# Tuning a nanobody against a Chloroflexota protein

The target is a pyridoxamine 5'-phosphate oxidase N-terminal domain-containing protein from a Chloroflexota bacterium.

Target sequence: MTPEERESFLREHRLAVVGVERKHAPPQLSPVYYVMDGDDLLISTTATRAKAKVIRHDARVSVCVLGEQEPFPYLTVYGRGRIEVDGAVDVMMRIGEAMTGNPLPESMRPAIEERAKAEQRVVLRVTPESFFP

Starting nanobody (VHH): QVQLQESGGGLVQSGGSLRLSCAASRNDAIFLIMGWYRQAPGNQRELVASISLTGLINYVDSVKGRFTISRDIAENTVYLQMNSLNPEDTAVYYCKGLAIDGPAMIFYWGKGTQVTVSS

In silico complex, binder last:
């Protein structure tokens, strides 16, 4: 896969599986939706979820971005994750756009802000270091 | 280990309808993609329709407008409503799913259900 094909694949898809390392167990896998910010992947999660806790101890993250049409091509991004306490509302709005195909109305922002506070939403930013294939 | 079980196949006259169902044996695997494939005698197995966790749906051209795929995420079940059936739709229909099952991502196949469309 060329770098250009890789960039297009990341922009064209929204479904991924995040793997985080665990010290004494197999990696934890979970389905996520993501959006791109430059070269980084942004994922909305909660501060209390296991992914956020594990990343504080081991920043290595794998993100397997999945094509949703046969033959289900994939691109695994190997990188480092960090938790950002700001920006969750914007990421939630952009993920909503990815899920519905249209920008969410700004009138929904106050409700999303309230939900983000209630759920202690944060952003998992993944900076790519390498890829497979 | 997850098993996929198809039901709803059978014999139907041309122009008729059938509804296929496929259920997973467990609800604790997370299915990222589920779909229907078919294999007529002497042919390769081909995609009919798929639906992803995001709700993205794909159909092979020959079934567009006649078949509808849907899923119940909570029950790990996928459905295929088949309308305006014709003899060329005769095949064994297989359910397929891509799932997170513990620490692994695995494709699962059902055993298949026969659909026969008579003239």
């Amino acid at each position: 896969m060329t770098p250009e094909e890789r960039e297009s694949f990341l922009r064209e898809h929204r479904l991924a599986v995040v793997g985080v390392e665990r010290k004494h167990a197999p990696p934890q896998l979970s389905p996520v939706y993501y959006v791109m910010d430059g070269d980084d992947l942004l994922i909305s999660t909660t501060a209390t979820r296991a992914k956020a806790k594990v990343i504080r101890h081991d920043a290595r993250v794998s993100v397997c971005v999945l094509g949703e049409q046969e033959p289900f091509p994939y691109l695994t991004v190997y990188g480092r994750g960090r938790i950002e306490v700001d920006g969750a509302v914007d990421v939630m709005m952009r993920i909503g756009e990815a899920m519905t195909g249209n920008p969410l109305p700004e009138s929904m922002r106050p409700a999303i802000e309230e939900r983000a506070k209630a759920e202690q939403r944060v952003v998992l930013r993944v900076t790519p270091e390498s890829f497979f294939p | 280990q997850v098993q996929l079980q198809e039901s709803g196949g059978g014999l139907v006259q041309s122009g008729g309808s059938l509804r296929l169902s496929c259920a997973a044996s467990r609800n604790d695997a997370i299915f990222l993609i589920m779909g229907w494939y078919r294999q007529a005698p002497g042919n390769q197995r081909e995609l009919v329709a798929s639906i992803s966790l995001t709700g993205l749906i794909n159909y092979v051209d020959s079934v567009k407008g006649r078949f509808t795929i849907s899923r119940d995420i909570a029950e790990n079940t996928v459905y295929l409503q088949m309308n305006s059936l014709n003899p060329e739709d005769t095949a064994v229909y297989y359910c397929k799913g891509l799932a997170i099952d513990g620490p692994a991502m695995i494709f699962y196949w059902g055993k298949g259900t026969q659909v026969t469309v008579s003239s």

The target site combines largely nonpolar strand residues (L15, V17, L29, P31, Y33, L66), helix residue M99 and a loop bearing E68, Q69, E70 and F72. Numbering is sequential along each chain, without an antibody scheme.

All structures and binding effects here are computed; none are measured. Each candidate modifies the incumbent, the best design so far.

## S52A/T54S

Problem: In CDR2, S52 and T54 both hydrogen-bond to target E68, and T54 also contacts target L15, Y33 and M99. Is S52A/T54S an upgrade?

Solution: No, it is a large predicted downgrade. No reliable complex emerges. Alanine lacks the hydroxyl that engages the target's carboxylate, a plausible cause, though neither substitution is tested alone.

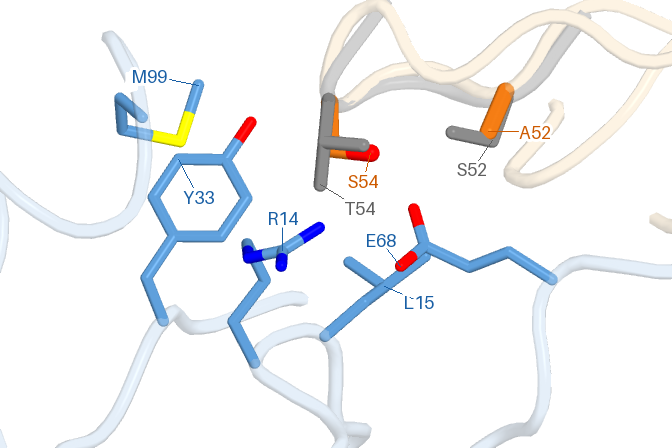
S52A/T54S on the incumbent's pose, with old side chains gray, new ones orange, and target L15, Y33, E68 and M99 blue. Here and below, any dashes link polar atoms that lie close in one sampled model; some don't hold up in repeat predictions, and the text doesn't count them.

## S52Y/T54D

Problem: The same two partners of target E68 become tyrosine and aspartate. What is the impact on predicted binding strength?

Solution: Predicted strength falls sharply, and the nanobody's placement becomes uncertain. Tyrosine may crowd the target loop, while aspartate may repel target E68.

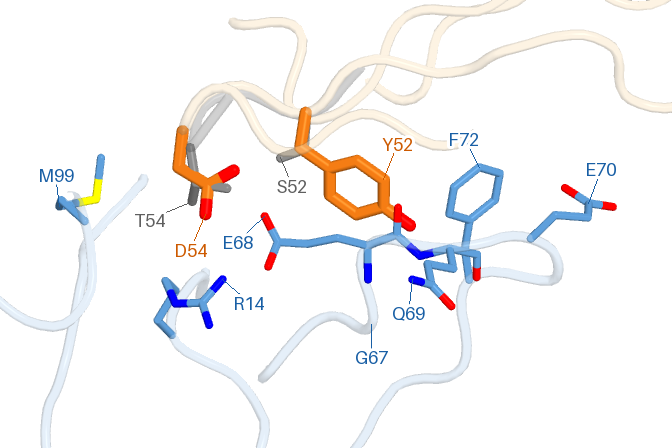
S52Y/T54D on the incumbent's pose, near target E68, Q69 and M99.

## G102P/F107Y

Problem: In CDR3, G102 grazes target L29 and F107 rests against target F72. Does G102P/F107Y compromise predicted binding?

Solution: Yes, severely, and the model finds no convincing arrangement. Proline may restrict a backbone that needs glycine's flexibility, or tyrosine's hydroxyl may suit the nonpolar contact poorly.

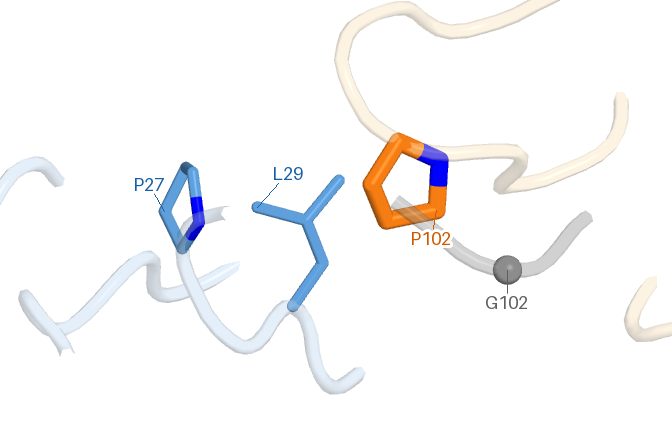
G102P on the incumbent's pose, near target P27 and L29.

## L32F/I100V

Problem: CDR1's L32 contacts target V17 and L66, while CDR3's I100 spans target V17, L29, S30 and P31. Is L32F/I100V an upgrade?

Solution: No, a steep downgrade is predicted, with no dependable structure. Both positions stay hydrophobic, so shape probably matters: phenylalanine may be too large, or valine too small.

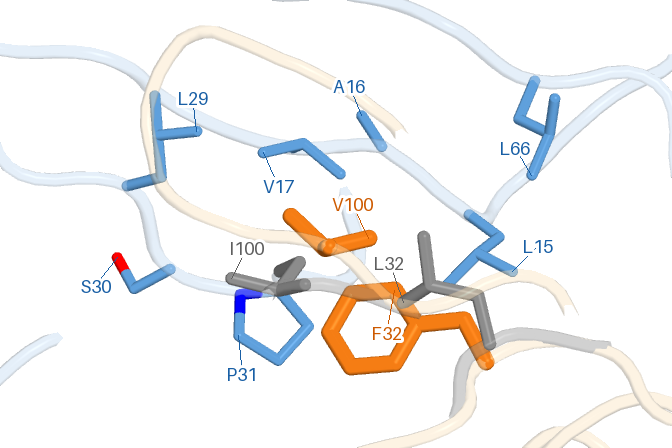
L32F/I100V on the incumbent's pose, near target V17, P31 and L66.

## G102R/A104S

Problem: CDR3's G102 and A104 only brush target L29. How does G102R/A104S affect predicted binding strength?

Solution: Predicted strength drops greatly, and docking becomes uncertain. Such faint contacts do not explain this, though replacing glycine may disturb the loop's shape.

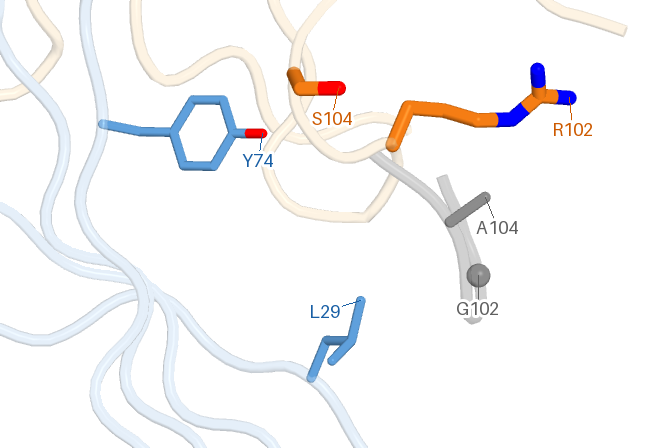
G102R/A104S on the incumbent's pose, near target L29 and Y74.

## A104S/M105I

Problem: In CDR3, A104 skims target L29 and M105 lies against target V17. Does A104S/M105I compromise predicted binding?

Solution: It doesn't; it strengthens it in the model, and this candidate becomes the incumbent. Both positions keep their contacts, and binder L53 gains one with target L15. The less flexible isoleucine may fit the strand surface better, but serine's contribution cannot be separated.

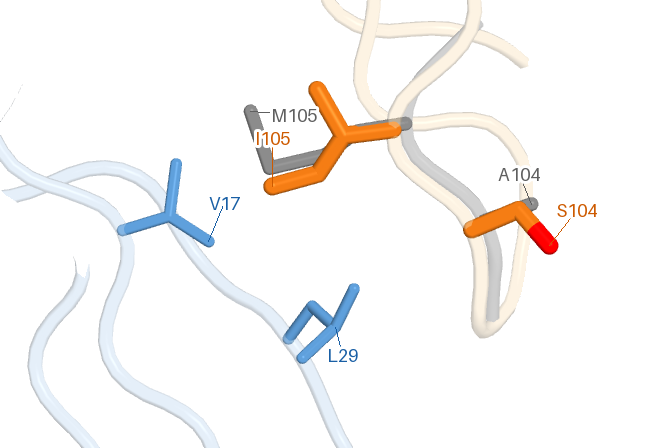
A104S/M105I beside target V17 and L29.

## T54S/N58S

Problem: In CDR2, T54 now contacts target Y33 and M99 and hydrogen-bonds to target E68, while N58 touches and hydrogen-bonds to target Q69. Is T54S/N58S an upgrade?

Solution: Yes, it is a predicted upgrade, and both substitutions carry forward. The serines make less contact but keep both hydrogen bonds. S54 still meets target Y33, and binder L56 now reaches target Q69. Smaller polar residues may let CDR2 settle more comfortably.

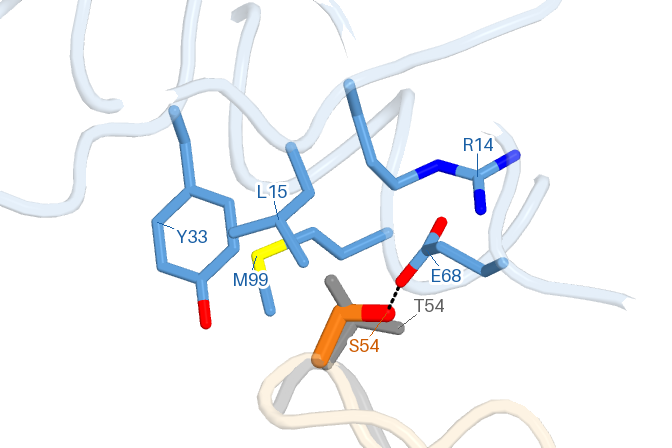
T54S beside target Y33, E68 and M99.

## S58R/I100L

Problem: CDR2's S58 hydrogen-bonds to target Q69, and CDR3's I100 covers target V17, L29, S30 and P31. What does S58R/I100L do to predicted binding strength?

Solution: Predicted strength decreases greatly, leaving no trustworthy complex. Arginine may be too long to preserve the hydrogen bond, or leucine's different branching may fit the strand poorly.

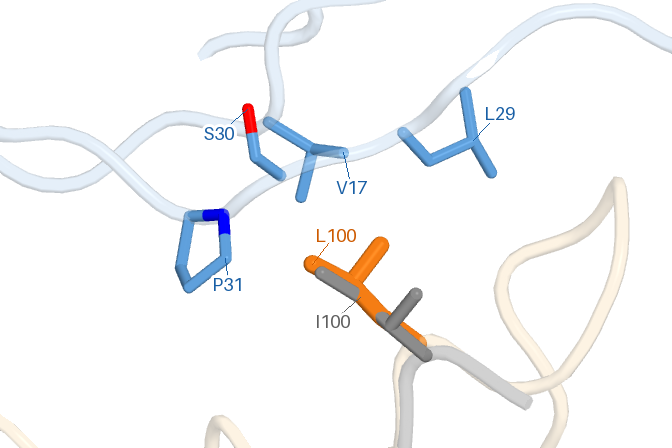
I100L on the incumbent's pose, near target V17, L29, S30 and P31.

## S50M/S52Y

Problem: In CDR2, S50 lightly touches target E68 and F72, and S52 hydrogen-bonds to target E68. Does S50M/S52Y compromise predicted binding?

Solution: Yes, badly, and the model cannot place the nanobody reliably. Both S52Y candidates so far fare poorly, suggesting little room beside the target loop, though each carries another substitution.

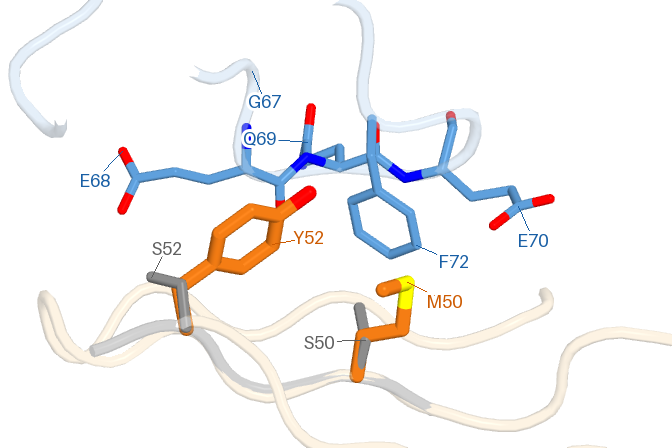
S50M/S52Y on the incumbent's pose, near target E68, E70 and F72.

## L32V/S54R

Problem: CDR1's L32 contacts target L15, V17 and L66. CDR2's S54 touches target Y33 and hydrogen-bonds to target E68. Is L32V/S54R an upgrade?

Solution: No, it is a major predicted downgrade, with unresolved geometry. Arginine complements glutamate's charge but may not fit in serine's space, and valine may fall short of the target's hydrophobic patch.

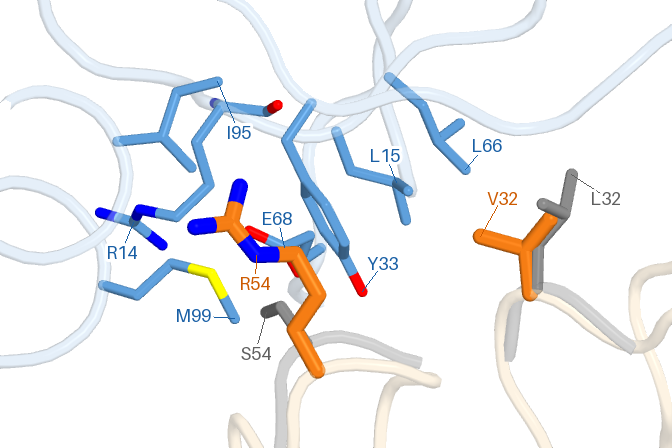
L32V/S54R on the incumbent's pose, near target L15, Y33, L66 and E68.

## I30T/S52A

Problem: CDR1's I30 rests on target P31, and CDR2's S52 hydrogen-bonds to target E68. What is the impact of I30T/S52A on predicted binding strength?

Solution: Predicted strength decreases. T30 hardly reaches target P31, A52 touches target E68 without the hydrogen bond, and binder S54 loses contact with target Y33. Both the polar and nonpolar losses probably contribute.

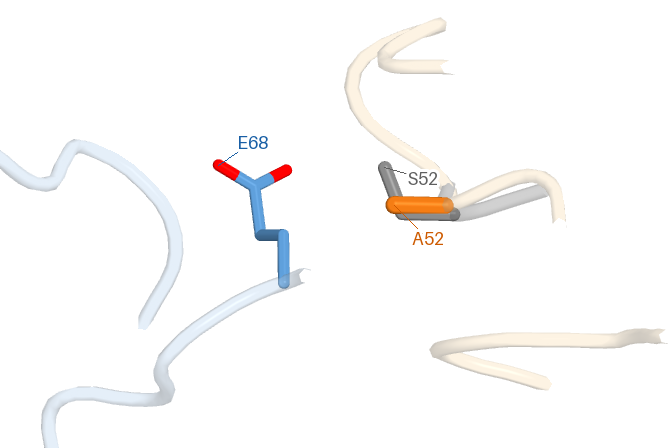
S52A beside target E68.

## L98A/I105V

Problem: In CDR3, L98 contacts target L66, and I105 contacts target V17 and L29. Does L98A/I105V compromise predicted binding?

Solution: Yes, heavily, and the model offers no credible bound arrangement. Shortening both side chains likely leaves the nonpolar strands poorly covered.

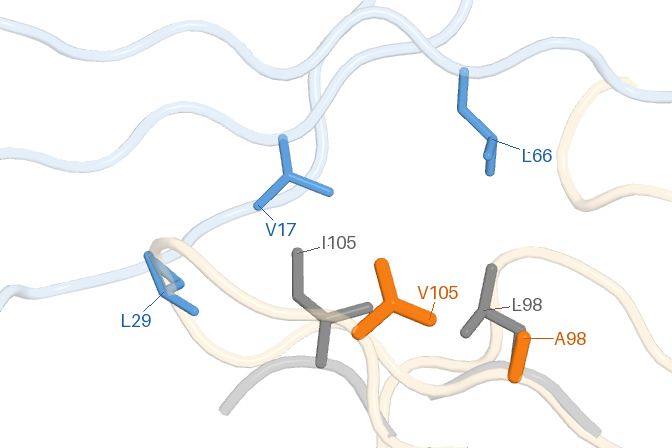
L98A/I105V on the incumbent's pose, near target V17, L29 and L66.

## I33Y/S52A

Problem: CDR1's I33 lies against target L66 and F72, and CDR2's S52 hydrogen-bonds to target E68. Is I33Y/S52A an upgrade?

Solution: No, it is a large predicted downgrade. Y33 keeps target F72 but loses target L66, and A52 lacks the hydrogen bond. Binder L32 separates from target V17 and L66, as does binder L47 from target E70. Binder K96 gains a salt bridge to target E70 and binder L98 reaches target F72, but these apparently cannot compensate. Tyrosine's bulk may shift the interface.

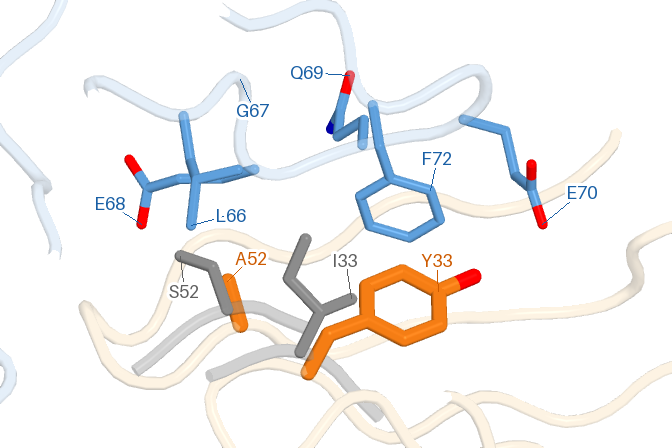
I33Y/S52A beside target L66, E68, E70 and F72.

## S52E/S58N

Problem: CDR2's S52 and S58 hydrogen-bond to target E68 and Q69, respectively. How does S52E/S58N affect predicted binding strength?

Solution: Predicted strength falls steeply, with no well-defined complex. The starting design accommodates N58, so the likelier cause is the new glutamate facing the like charge of target E68.

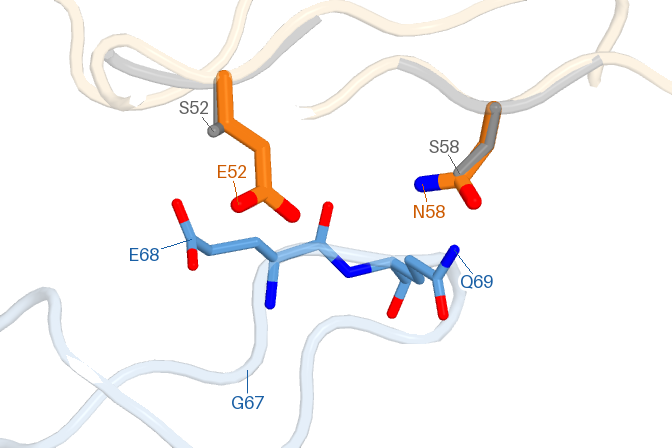
S52E/S58N on the incumbent's pose, near target G67, E68 and Q69.

## L56F/F107W

Problem: CDR2's L56 contacts target E68 and Q69, and CDR3's F107 contacts target F72. Does L56F/F107W compromise predicted binding?

Solution: It doesn't; predicted binding strengthens, and this candidate becomes the incumbent. F56 and W107 keep the same partners. Their broad rings may cover the target loop more fully, though either could account for the gain.

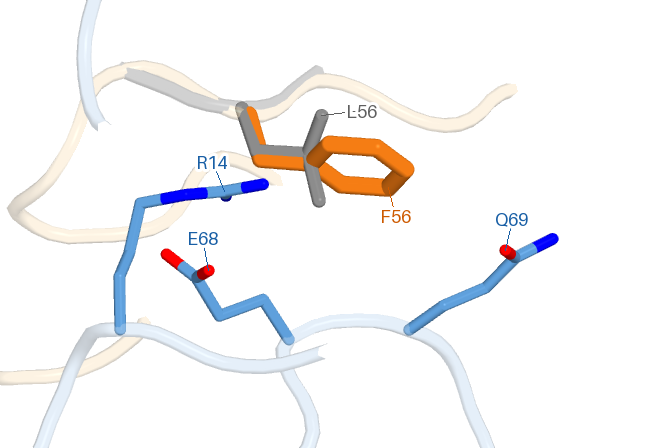
L56F beside target R14, E68 and Q69.

## I30V/L98A

Problem: CDR1's I30 meets target P31, and CDR3's L98 meets target L66. Is I30V/L98A an upgrade?

Solution: No, a severe downgrade is predicted, and the binding mode is unclear. Both L98A candidates fare badly, suggesting that covering target L66 matters, although neither isolates that substitution.

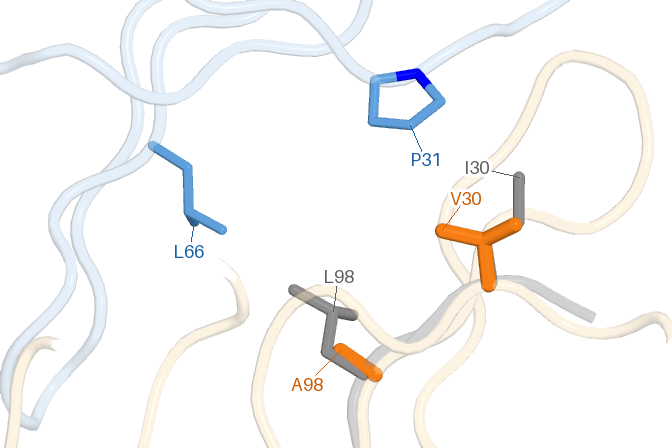
I30V/L98A on the incumbent's pose, near target P31 and L66.

## T54S/L56F/N58S/A104S/M105I/F107W

The best design carries these substitutions. It is predicted to be far better than the start, and its interface is modelled with confidence.

Final sequence: QVQLQESGGGLVQSGGSLRLSCAASRNDAIFLIMGWYRQAPGNQRELVASISLSGFISYVDSVKGRFTISRDIAENTVYLQMNSLNPEDTAVYYCKGLAIDGPSIIWYWGKGTQVTVSS

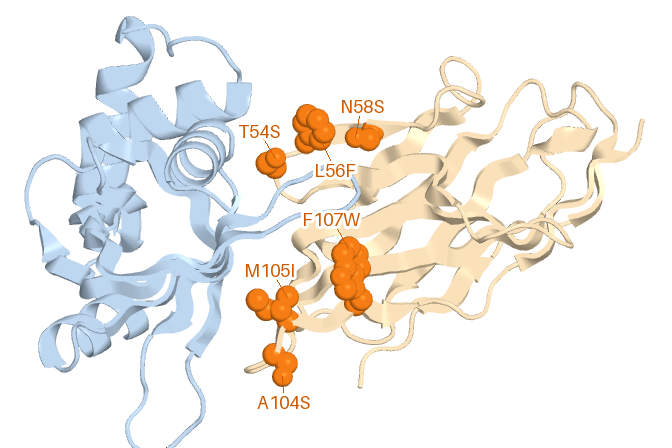
The final complex, with the target pale blue, the binder pale orange and substituted side chains as orange spheres.

## What this target wants

The predictions favor closely fitted aliphatic side chains over the target's strands: binder I30 on target P31, binder L32, I33 and L98 around target L66, and binder I100 and I105 over target V17 and L29.

At the target loop, they favor small hydroxyl groups at binder positions 52 and 54 to hydrogen-bond with target E68, while framework Y37 bonds to target E70. Aromatic bulk appears welcome at binder 56, against target E68 and Q69, and at binder 107, where tryptophan meets target F72.

The predictions disfavor bulky or charged residues at binder 52 and 54, losing the hydroxyl at 52, replacing G102, and trimming or reshaping binder residues 30, 32, 33, 98 and 100. Because every candidate pairs two substitutions, these single-position preferences remain inferences.